# Reading a Nanobody Interface on HPr

The target is the phosphocarrier protein HPr.

Target sequence: MKSFDYVIKDPVGMHARPAAVLAKLVKESMTDVIITANGKSVDASQLMLVMGMGIKMGTKINVTIEGAKEEEAEEKLKEFFESRL

Starting nanobody, numbered sequentially along the chain: QVKLEESGGGLVQAGGSLRLSCAASGSTHSILRMGWFRQAPGKEREFVADINSFTGRTYYADSVKGRFTIYRDNYKNTVYLQMNSLKPEDTAVYYCNAKWVATGEEYWGQGTQVTVSS

This is the structural model for those sequences.
Amino acid sequence: MKSFDYVIKDPVGMHARPAAVLAKLVKESMTDVIITANGKSVDASQLMLVMGMGIKMGTKINVTIEGAKEEEAEEKLKEFFESRL
Amino acid sequence: QVKLEESGGGLVQAGGSLRLSCAASGSTHSILRMGWFRQAPGKEREFVADINSFTGRTYYADSVKGRFTIYRDNYKNTVYLQMNSLKPEDTAVYYCNAKWVATGEEYWGQGTQVTVSS
């Protein structure tokens, strides 16, 4: 299992465009990826569930990753958050 | 805190079937995955099967593939293990296990005995 925290920097928060990119990246990773924020945890591949979390600028999230390629997935997910959110 | 309660163990003849249940109670919304381990006398505890609570993805040990099926009741925090075509080598104490999201903290049940007679 891999796990990291991130504080959202994007002024709009987790809006539809980055949520859709995230969902695709998670599906392509072939790993189980769970986002925890605002007392909720959801499958990060599910765009509508991620959109429902109320993630705003300044929200601290956790990303939990489990699977055979979890190290590779963690690296790509960290890069995604740092570049897009 | 999460509490795990196993049930469904017992004595069965080779070729028979059993269904184990594990009910999770407490703060269960953060459970990443639930599953089963087993320990036979004089052996190390070994993985049997698990299911991811969010994705529904399942994983099986090679020794049980095609004979055992893990599934979850989506309305309850209960996980089931359907064990078919049981063999004497399946005799063990079966432990429910849960792993917490983010922290990876693990919780264990007290175990349920499965005995397969020839």

Every structure and every effect on binding described here is computed from models, and none of it has been tested at the bench.

## The CDR2 loop and the middle of CDR3

Suppose I'm deciding whether to order a variant with two swaps, N52G in CDR2 and V101I in CDR3. Does it bind the target better or worse than the starting design? Better: binding is predicted to improve, and this variant becomes the template. The binder's N52 hydrogen-bonds to the target's D32, while G52 only grazes it. V101 rests on I34 and T64; I101 keeps T64. L32 gains M1, but R33 loses its salt bridge with E66, and Y59 its hydrogen bond to D32. By contacts alone this looks like a loss, so they don't explain the gain.

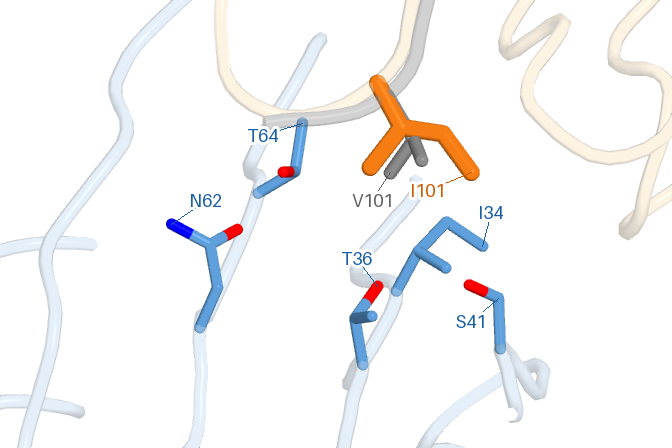
Close-up of V101I, with the old side chain in gray, the new one in orange and the target's I34, T36, S41, N62 and T64 in blue. In every panel, a dashed line is a polar contact in that particular model; some don't hold up in repeat predictions, and the text doesn't count them.

Could Y59H in CDR2 and I101R in CDR3 together cost the binder some of its grip? Yes, and the predicted loss is large, so the template stays. Y59 has no steady contact to lose. I101 is different: it lies against the target's T64. With both swaps in, the model no longer settles on one way of docking, so no new contacts can be read. A likely reason is that arginine puts a charge where a greasy side chain was resting.

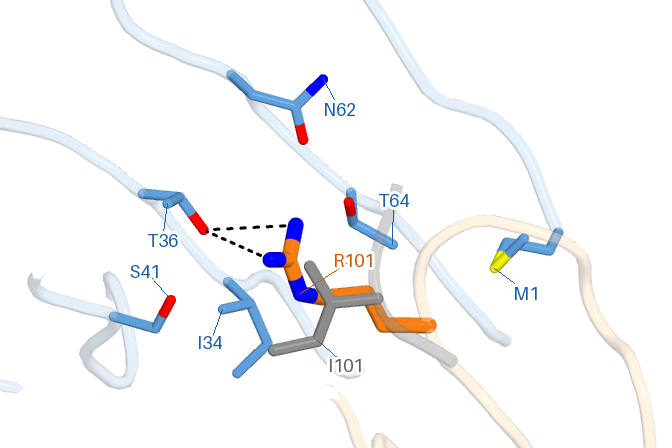
Close-up of I101R, with the target's M1, I34, T36, S41, N62 and T64 drawn.

I'd be much obliged if you could tell me whether L32E in CDR1, joined by G104A in CDR3, improves the affinity. No, affinity is predicted to drop sharply, and the template is kept. L32 is a greasy contact that touches the target's M1, T64 and E66, while G104 merely brushes M1. The modeled complex loses its definite arrangement. Glutamate would bring a negative charge close to the target's own negative E66, which probably hurts, though G104A can't be cleared.

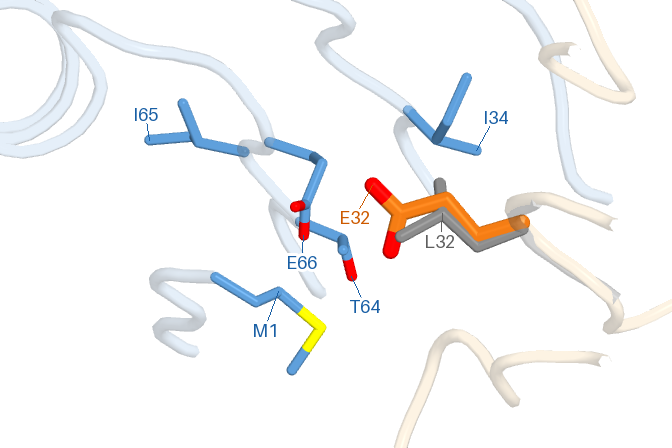
Close-up of L32E, laid onto the earlier design's pose, with the target's M1, I34, T64, I65 and E66 drawn.

Now put three swaps in one variant: G52R and T55R in CDR2, and I101D in CDR3. Would I order it over the template? Not on this forecast: binding is expected to be far worse, and the template holds. In the template, G52 skims D32, T55 hydrogen-bonds to D32 and lies against it, and I101 covers T64. None of this survives in a pose the model trusts. Two arginines near an aspartate might sound attractive, yet they don't rescue the design. The charged D101 in a greasy spot is one plausible culprit among three.

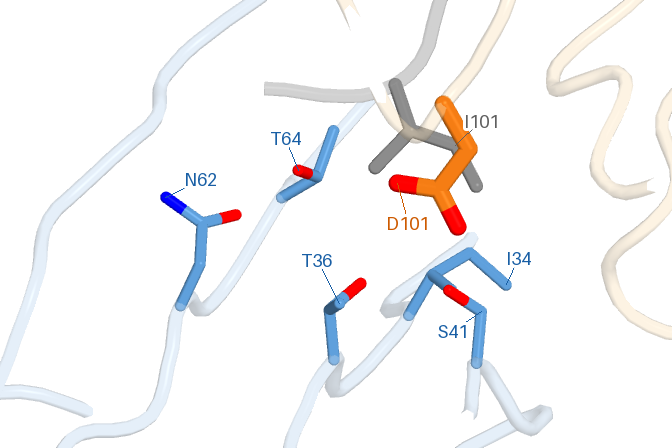
Close-up of I101D, laid onto the earlier design's pose, with the target's I34, T36, S41, N62 and T64 drawn.

## The CDR3 backbone and its charged neighbors

Could the binder lose grip if G52N and I101V restore two starting residues while K99R and A102P come in beside them? Yes, the modeled grip loosens greatly, and the template is unchanged. K99 forms a salt bridge with the target's E66, and A102 hydrogen-bonds through its own backbone to S3 and T64. The docking becomes uncertain. Proline is the natural suspect, since its backbone has one fewer hydrogen-bonding group than other residues, but four swaps arrive together.

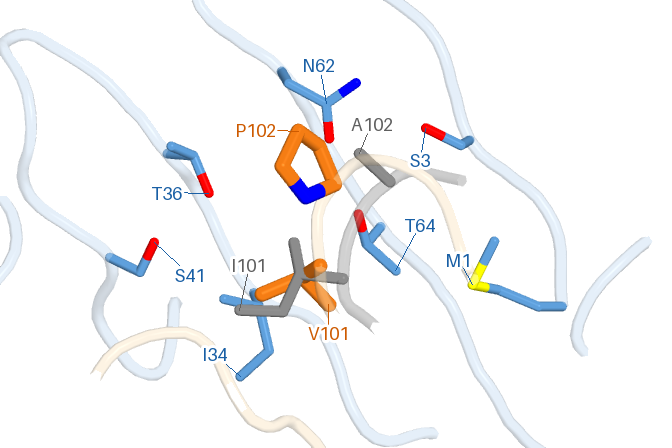
Close-up of A102P and I101V, with the target's M1, S3, I34, T36, S41, N62 and T64 drawn.

Does affinity improve with R33A in CDR1 plus K99R and G104R in CDR3? No, a large drop is predicted, so the template carries on. The template's R33 makes a salt bridge with D32 and rests on E66; K99 pairs with E66; G104 just meets M1. The variant has no dependable pose. Alanine can't carry R33's charge, which may well be part of the trouble. K99R at least keeps a positive charge, and G104R adds a bulky one.

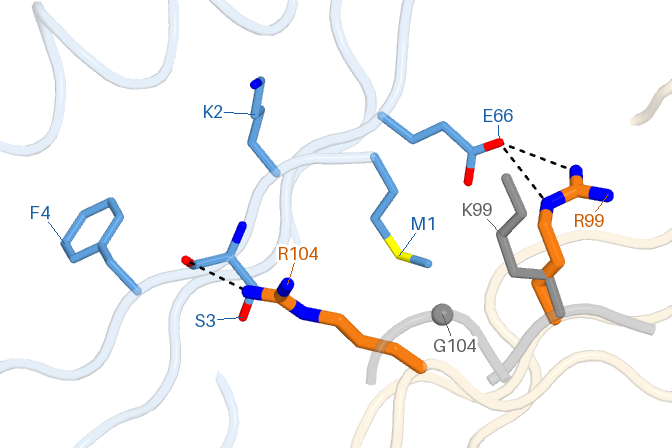
Close-up of G104R and K99R, with the target's M1, K2, S3, F4 and E66 drawn.

Take T55S in CDR2 with A102E in CDR3. Better or worse than the template? Worse: binding is predicted to fall, and the template stays put. S55 keeps the hydrogen bond to D32 but no longer lies against it, and R57 also stops resting on D32. Meanwhile E102 retains the backbone hydrogen bonds to S3 and T64, and its side chain newly covers T36 and N62. So extra contact at 102 doesn't pay here. Serine is smaller than threonine, which may explain the thinner contact with D32.

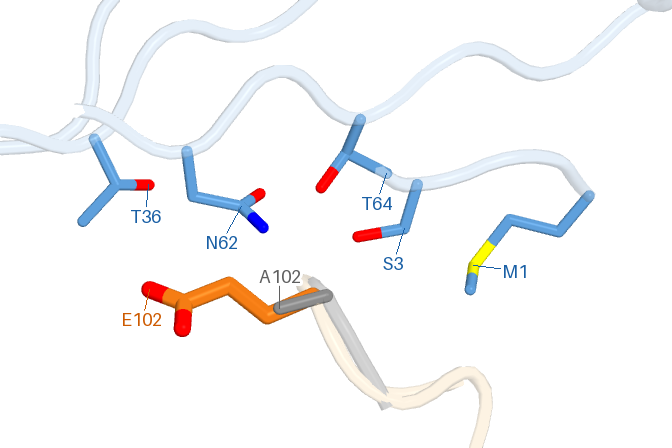
Close-up of A102E, with the target's M1, S3, T36, N62 and T64 drawn.

What of L32H in CDR1 with A102T and G104V in CDR3: could that weaken the hold? Yes, considerably, by the model's estimate, and the template survives. L32 had covered M1, T64 and E66, A102 had its backbone bonds to S3 and T64, and G104 had grazed M1. Now the binder finds no reliable seat. Histidine is more polar than leucine, a poor match for a greasy contact, though the other two swaps could share the blame.

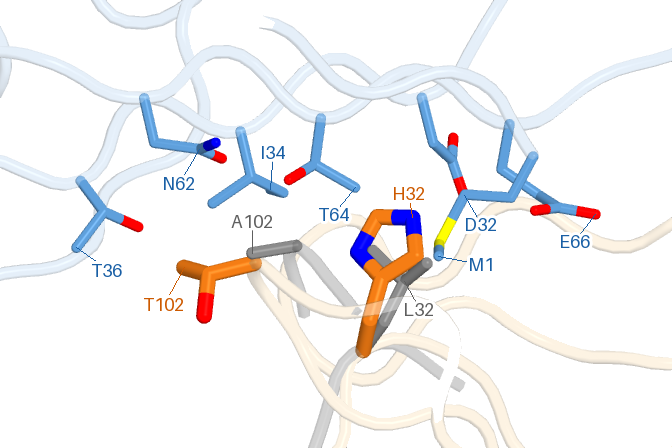
Close-up of L32H and A102T, with the target's M1, D32, I34, T36, N62, T64 and E66 drawn.

I'd be grateful to know whether M34I in CDR1, with W100L and A102R in CDR3, raises the affinity. Yes, affinity is predicted to improve, and this variant is the new template. Position 34 has no steady target contact before or after, and position 100 only skims M1 both times. The visible change is at 102: the backbone bonds to S3 and T64 remain, and the arginine side chain now rests on T36 and N62. Its length probably helps it reach them. But E102 made those same contacts in a weaker design, so contact alone can't be the whole story.

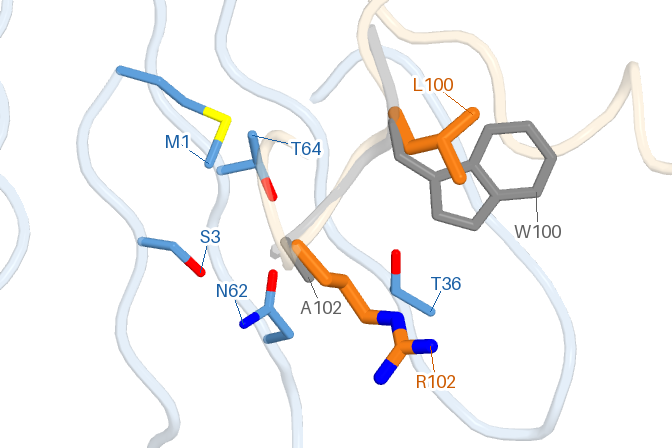
Close-up of A102R and W100L, with the target's M1, S3, T36, N62 and T64 drawn.

## The CDR2 loop beside D32

If I order F54I, T55V and R57D in CDR2 together with R102K in CDR3, do I get a better binder? A far worse one, by prediction, so the template remains. F54 sits on the target's I34 and S41, T55 hydrogen-bonds to D32, and R57 makes a salt bridge with D32. The variant's placement can't be trusted. The plainest suspicion falls on R57D, which sets a negative charge where a positive one had faced an aspartate, though valine also gives up threonine's hydroxyl.

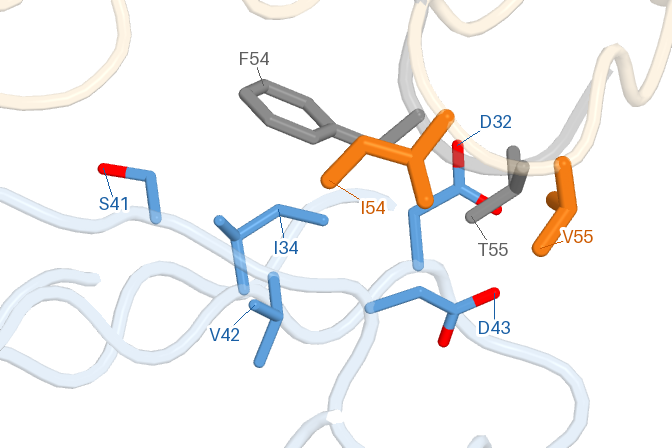
Close-up of F54I and T55V, laid onto the earlier design's pose, with the target's D32, I34, S41, V42 and D43 drawn.

Could R33N, F54Y, T55S and R102N cost the binder grip? Yes, the grip is expected to loosen, and the template is retained. This time the pose is readable. Y54 still covers I34 and S41, and S55 keeps its hydrogen bond to D32 but not its packing. N102 holds its backbone bonds, adds hydrogen bonds to S3 and N62, and lets go of T36. I101 gains T64. N33, however, merely touches E66, and the salt bridge with D32 is gone. Asparagine has no charge to offer there, a likely cost that the new bonds don't cover.

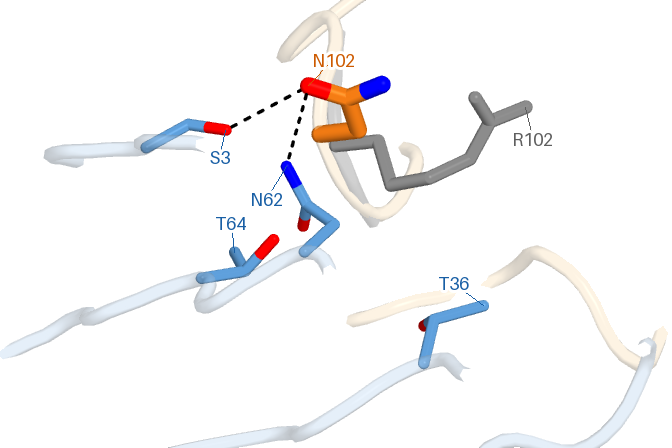
Close-up of R102N, with the target's S3, T36, N62 and T64 drawn.

Does affinity rise with F54Y and R57Y in CDR2, plus R102K and G104S in CDR3? No, it is predicted to fall a long way, and the template is still the one to beat. Y54 even adds V42 to its contacts, and L32 reaches I34. K102 keeps its backbone bonds but loses T36, S104 grazes M1 as G104 did, and R33 leaves E66. The clearest loss is at 57, where tyrosine only brushes T31 and D32. Having no positive charge, it can't replace arginine's salt bridge, which probably matters.

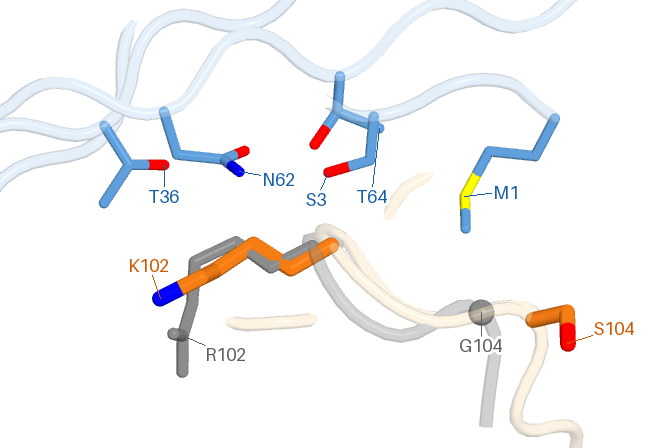
Close-up of R102K and G104S, with the target's M1, S3, T36, N62 and T64 drawn.

Here is a smaller change, K99R and R102P, both in CDR3. Is it better or worse than the template? Much worse, the model says, and the template stands. R99 keeps the salt bridge with E66. P102 holds its backbone bond to S3 but loses the one to T64, along with the side-chain contacts to T36 and N62. L32 also slips off T64, while I101 moves onto it. Proline's limited backbone bonding fits this picture, though K99R is not formally excluded.

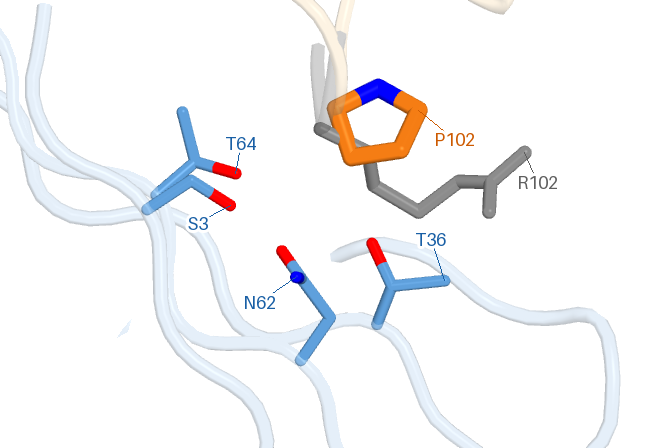
Close-up of R102P, with the target's S3, T36, N62 and T64 drawn.

Could four greasier or aromatic choices, L32I in CDR1, F54Y and R57F in CDR2, and K99L in CDR3, loosen the hold? Yes, severely, according to the prediction, and the template goes forward. Two salt bridges are at stake: R57 with D32, and K99 with E66. Neither phenylalanine nor leucine can form one, and that is the likeliest reason the model finds no convincing pose. The quieter swaps, L32I and F54Y, can't be judged from this step.

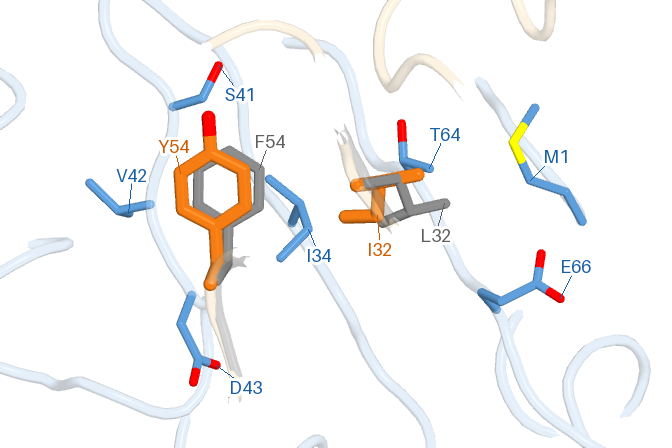
Close-up of L32I and F54Y, laid onto the earlier design's pose, with the target's M1, I34, S41, V42, D43, T64 and E66 drawn.

Would R57Y in CDR2 with G104V in CDR3 improve the affinity? No, a steep drop is predicted, and the template is untouched. R57 gives up its salt bridge and its packing against D32, and G104 its light touch on M1. No firm arrangement replaces them. The lost positive charge beside D32 is again a reasonable inference, but valine's added bulk at 104 came along too.

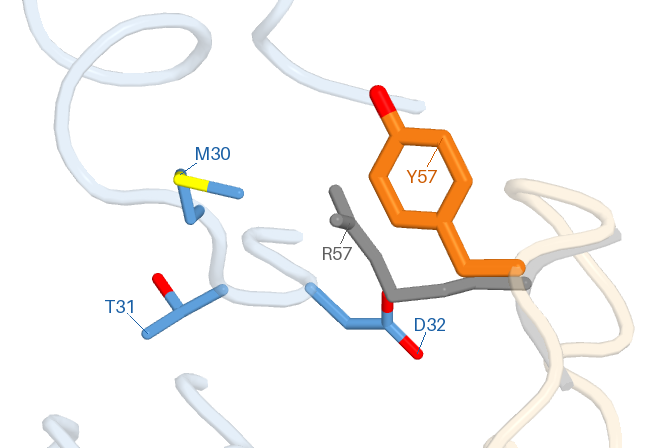
Close-up of R57Y, with the target's M30, T31 and D32 drawn.

Consider T55D in CDR2 with I101Y and G104R in CDR3. Worth ordering ahead of the template? No: binding is predicted to be far worse, and the template keeps its place. T55 bonds to D32, I101 now lies on I34, and G104 brushes M1. The variant's complex is left unresolved. An aspartate facing the target's D32 sets like charges together, which likely hurts, though the larger side chains at 101 and 104 may do harm as well.

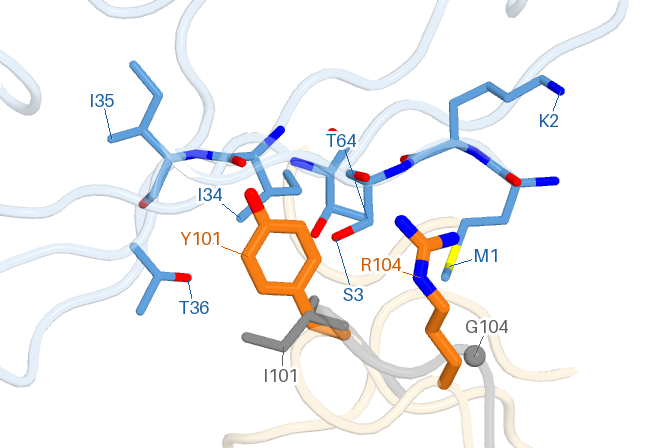
Close-up of I101Y and G104R, laid onto the earlier design's pose, with the target's M1, K2, S3, I34, I35, T36 and T64 drawn.

## The surrounding positions and the charged center

Could S30L in CDR1, Y59D in CDR2, and E105R and E106Q in CDR3 cost the binder grip? No, the grip is predicted to tighten, and this variant becomes the template. None of the four new residues makes a steady contact with the target; only Y59 had touched it, lightly, at M30. The gains lie elsewhere: L32 reaches I34, and R57 rests on T31 and hydrogen-bonds through its side chain to the backbone of E66. The binder also becomes less negative overall, which may suit a site containing D32 and E66. Which swap matters is unknown.

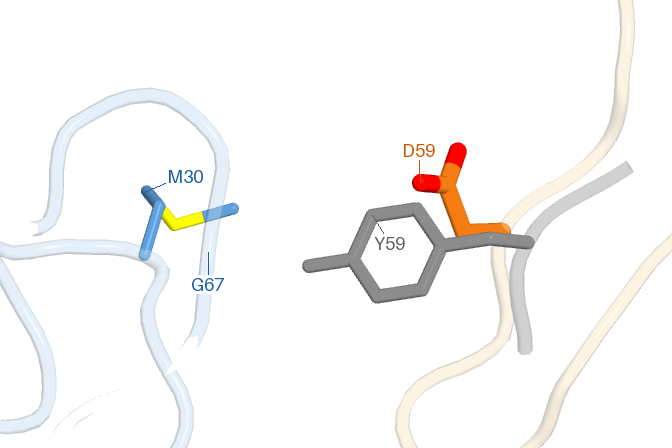
Close-up of Y59D, with the target's M30 and G67 drawn.

Do the mild-looking L32I and R33K in CDR1, with G104R in CDR3, help the affinity? No, it is predicted to drop heavily, and the template stays. The whole pose shifts. I32 keeps I34 and T64 but loses M1 and E66. K33 lies against D32 and E66 without the salt bridge. R57 loses T31 and the E66 backbone, and R102 its backbone bond to S3. R104 rests on M1 with its charge close to the target's K2, and that like-charge clash is a plausible contributor.

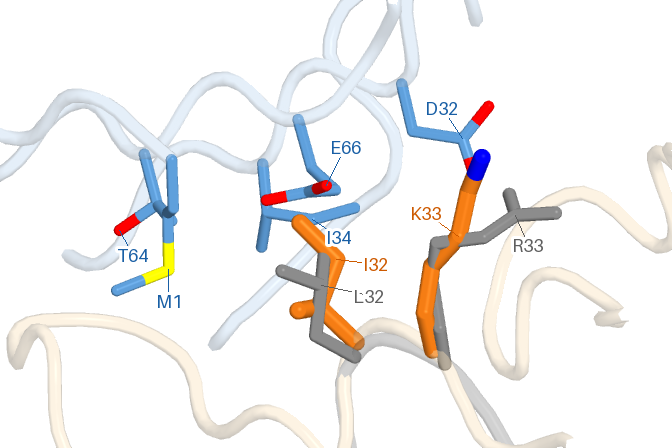
Close-up of L32I and R33K, with the target's M1, D32, I34, T64 and E66 drawn.

Should I order R57W in CDR2 with I101Q, R102Q and T103W in CDR3? Not over the template: the forecast is far worse binding, and the template is kept. R57 had its salt bridge with D32, its bond to the E66 backbone and its contact with T31. I101 had I34, and R102 had T36 and N62. The model can't place the variant with confidence. Tryptophan is large but uncharged, so the lost salt bridge is a fair suspect, with three other swaps beside it.

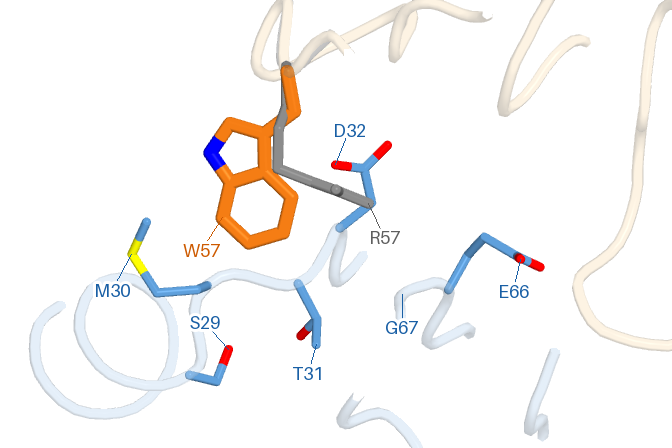
Close-up of R57W, laid onto the earlier design's pose, with the target's S29, M30, T31, D32, E66 and G67 drawn.

The best design overall is therefore the template set by S30L, Y59D, E105R and E106Q, which also carries N52G, V101I, M34I, W100L and A102R. It is predicted to bind far better than the starting design.

Final nanobody sequence: QVKLEESGGGLVQAGGSLRLSCAASGSTHLILRIGWFRQAPGKEREFVADIGSFTGRTDYADSVKGRFTIYRDNYKNTVYLQMNSLKPEDTAVYYCNAKLIRTGRQYWGQGTQVTVSS

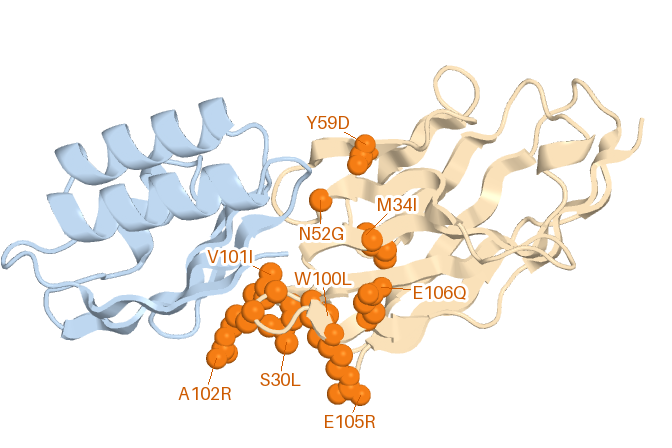
The whole final complex, with the target in pale blue, the binder in pale orange and the side chains that differ from the start as orange spheres.

## What this target wants from a binder

The predictions favor positive charge opposite the target's D32 and E66. Binder positions 33 and 57 do best as arginine, and every replacement tried there came in a losing step. Lysine at 99 also pairs with E66. Arginine can keep that bond, but never appeared in a winning step.

They favor greasy side chains at 32, 54 and 101, against M1, I34 and T64. Leucine holds 32 and isoleucine 101; charged or polar replacements at either accompanied large losses. Phenylalanine holds 54, though tyrosine keeps its contacts, so that swap's own effect stays open.

Threonine at 55 suits D32 by combining a hydrogen bond with packing; serine keeps only the bond. At 102, the backbone bonds to S3 and T64 come first, so proline is best avoided. Arginine is the preferred side chain there, although glutamate reaches the same neighbors without the same success.

Glycine at 104 is worth leaving alone, since every change there came in a losing step, always with company. Most swaps here traveled in groups, so these are leanings to test one at a time, not settled rules.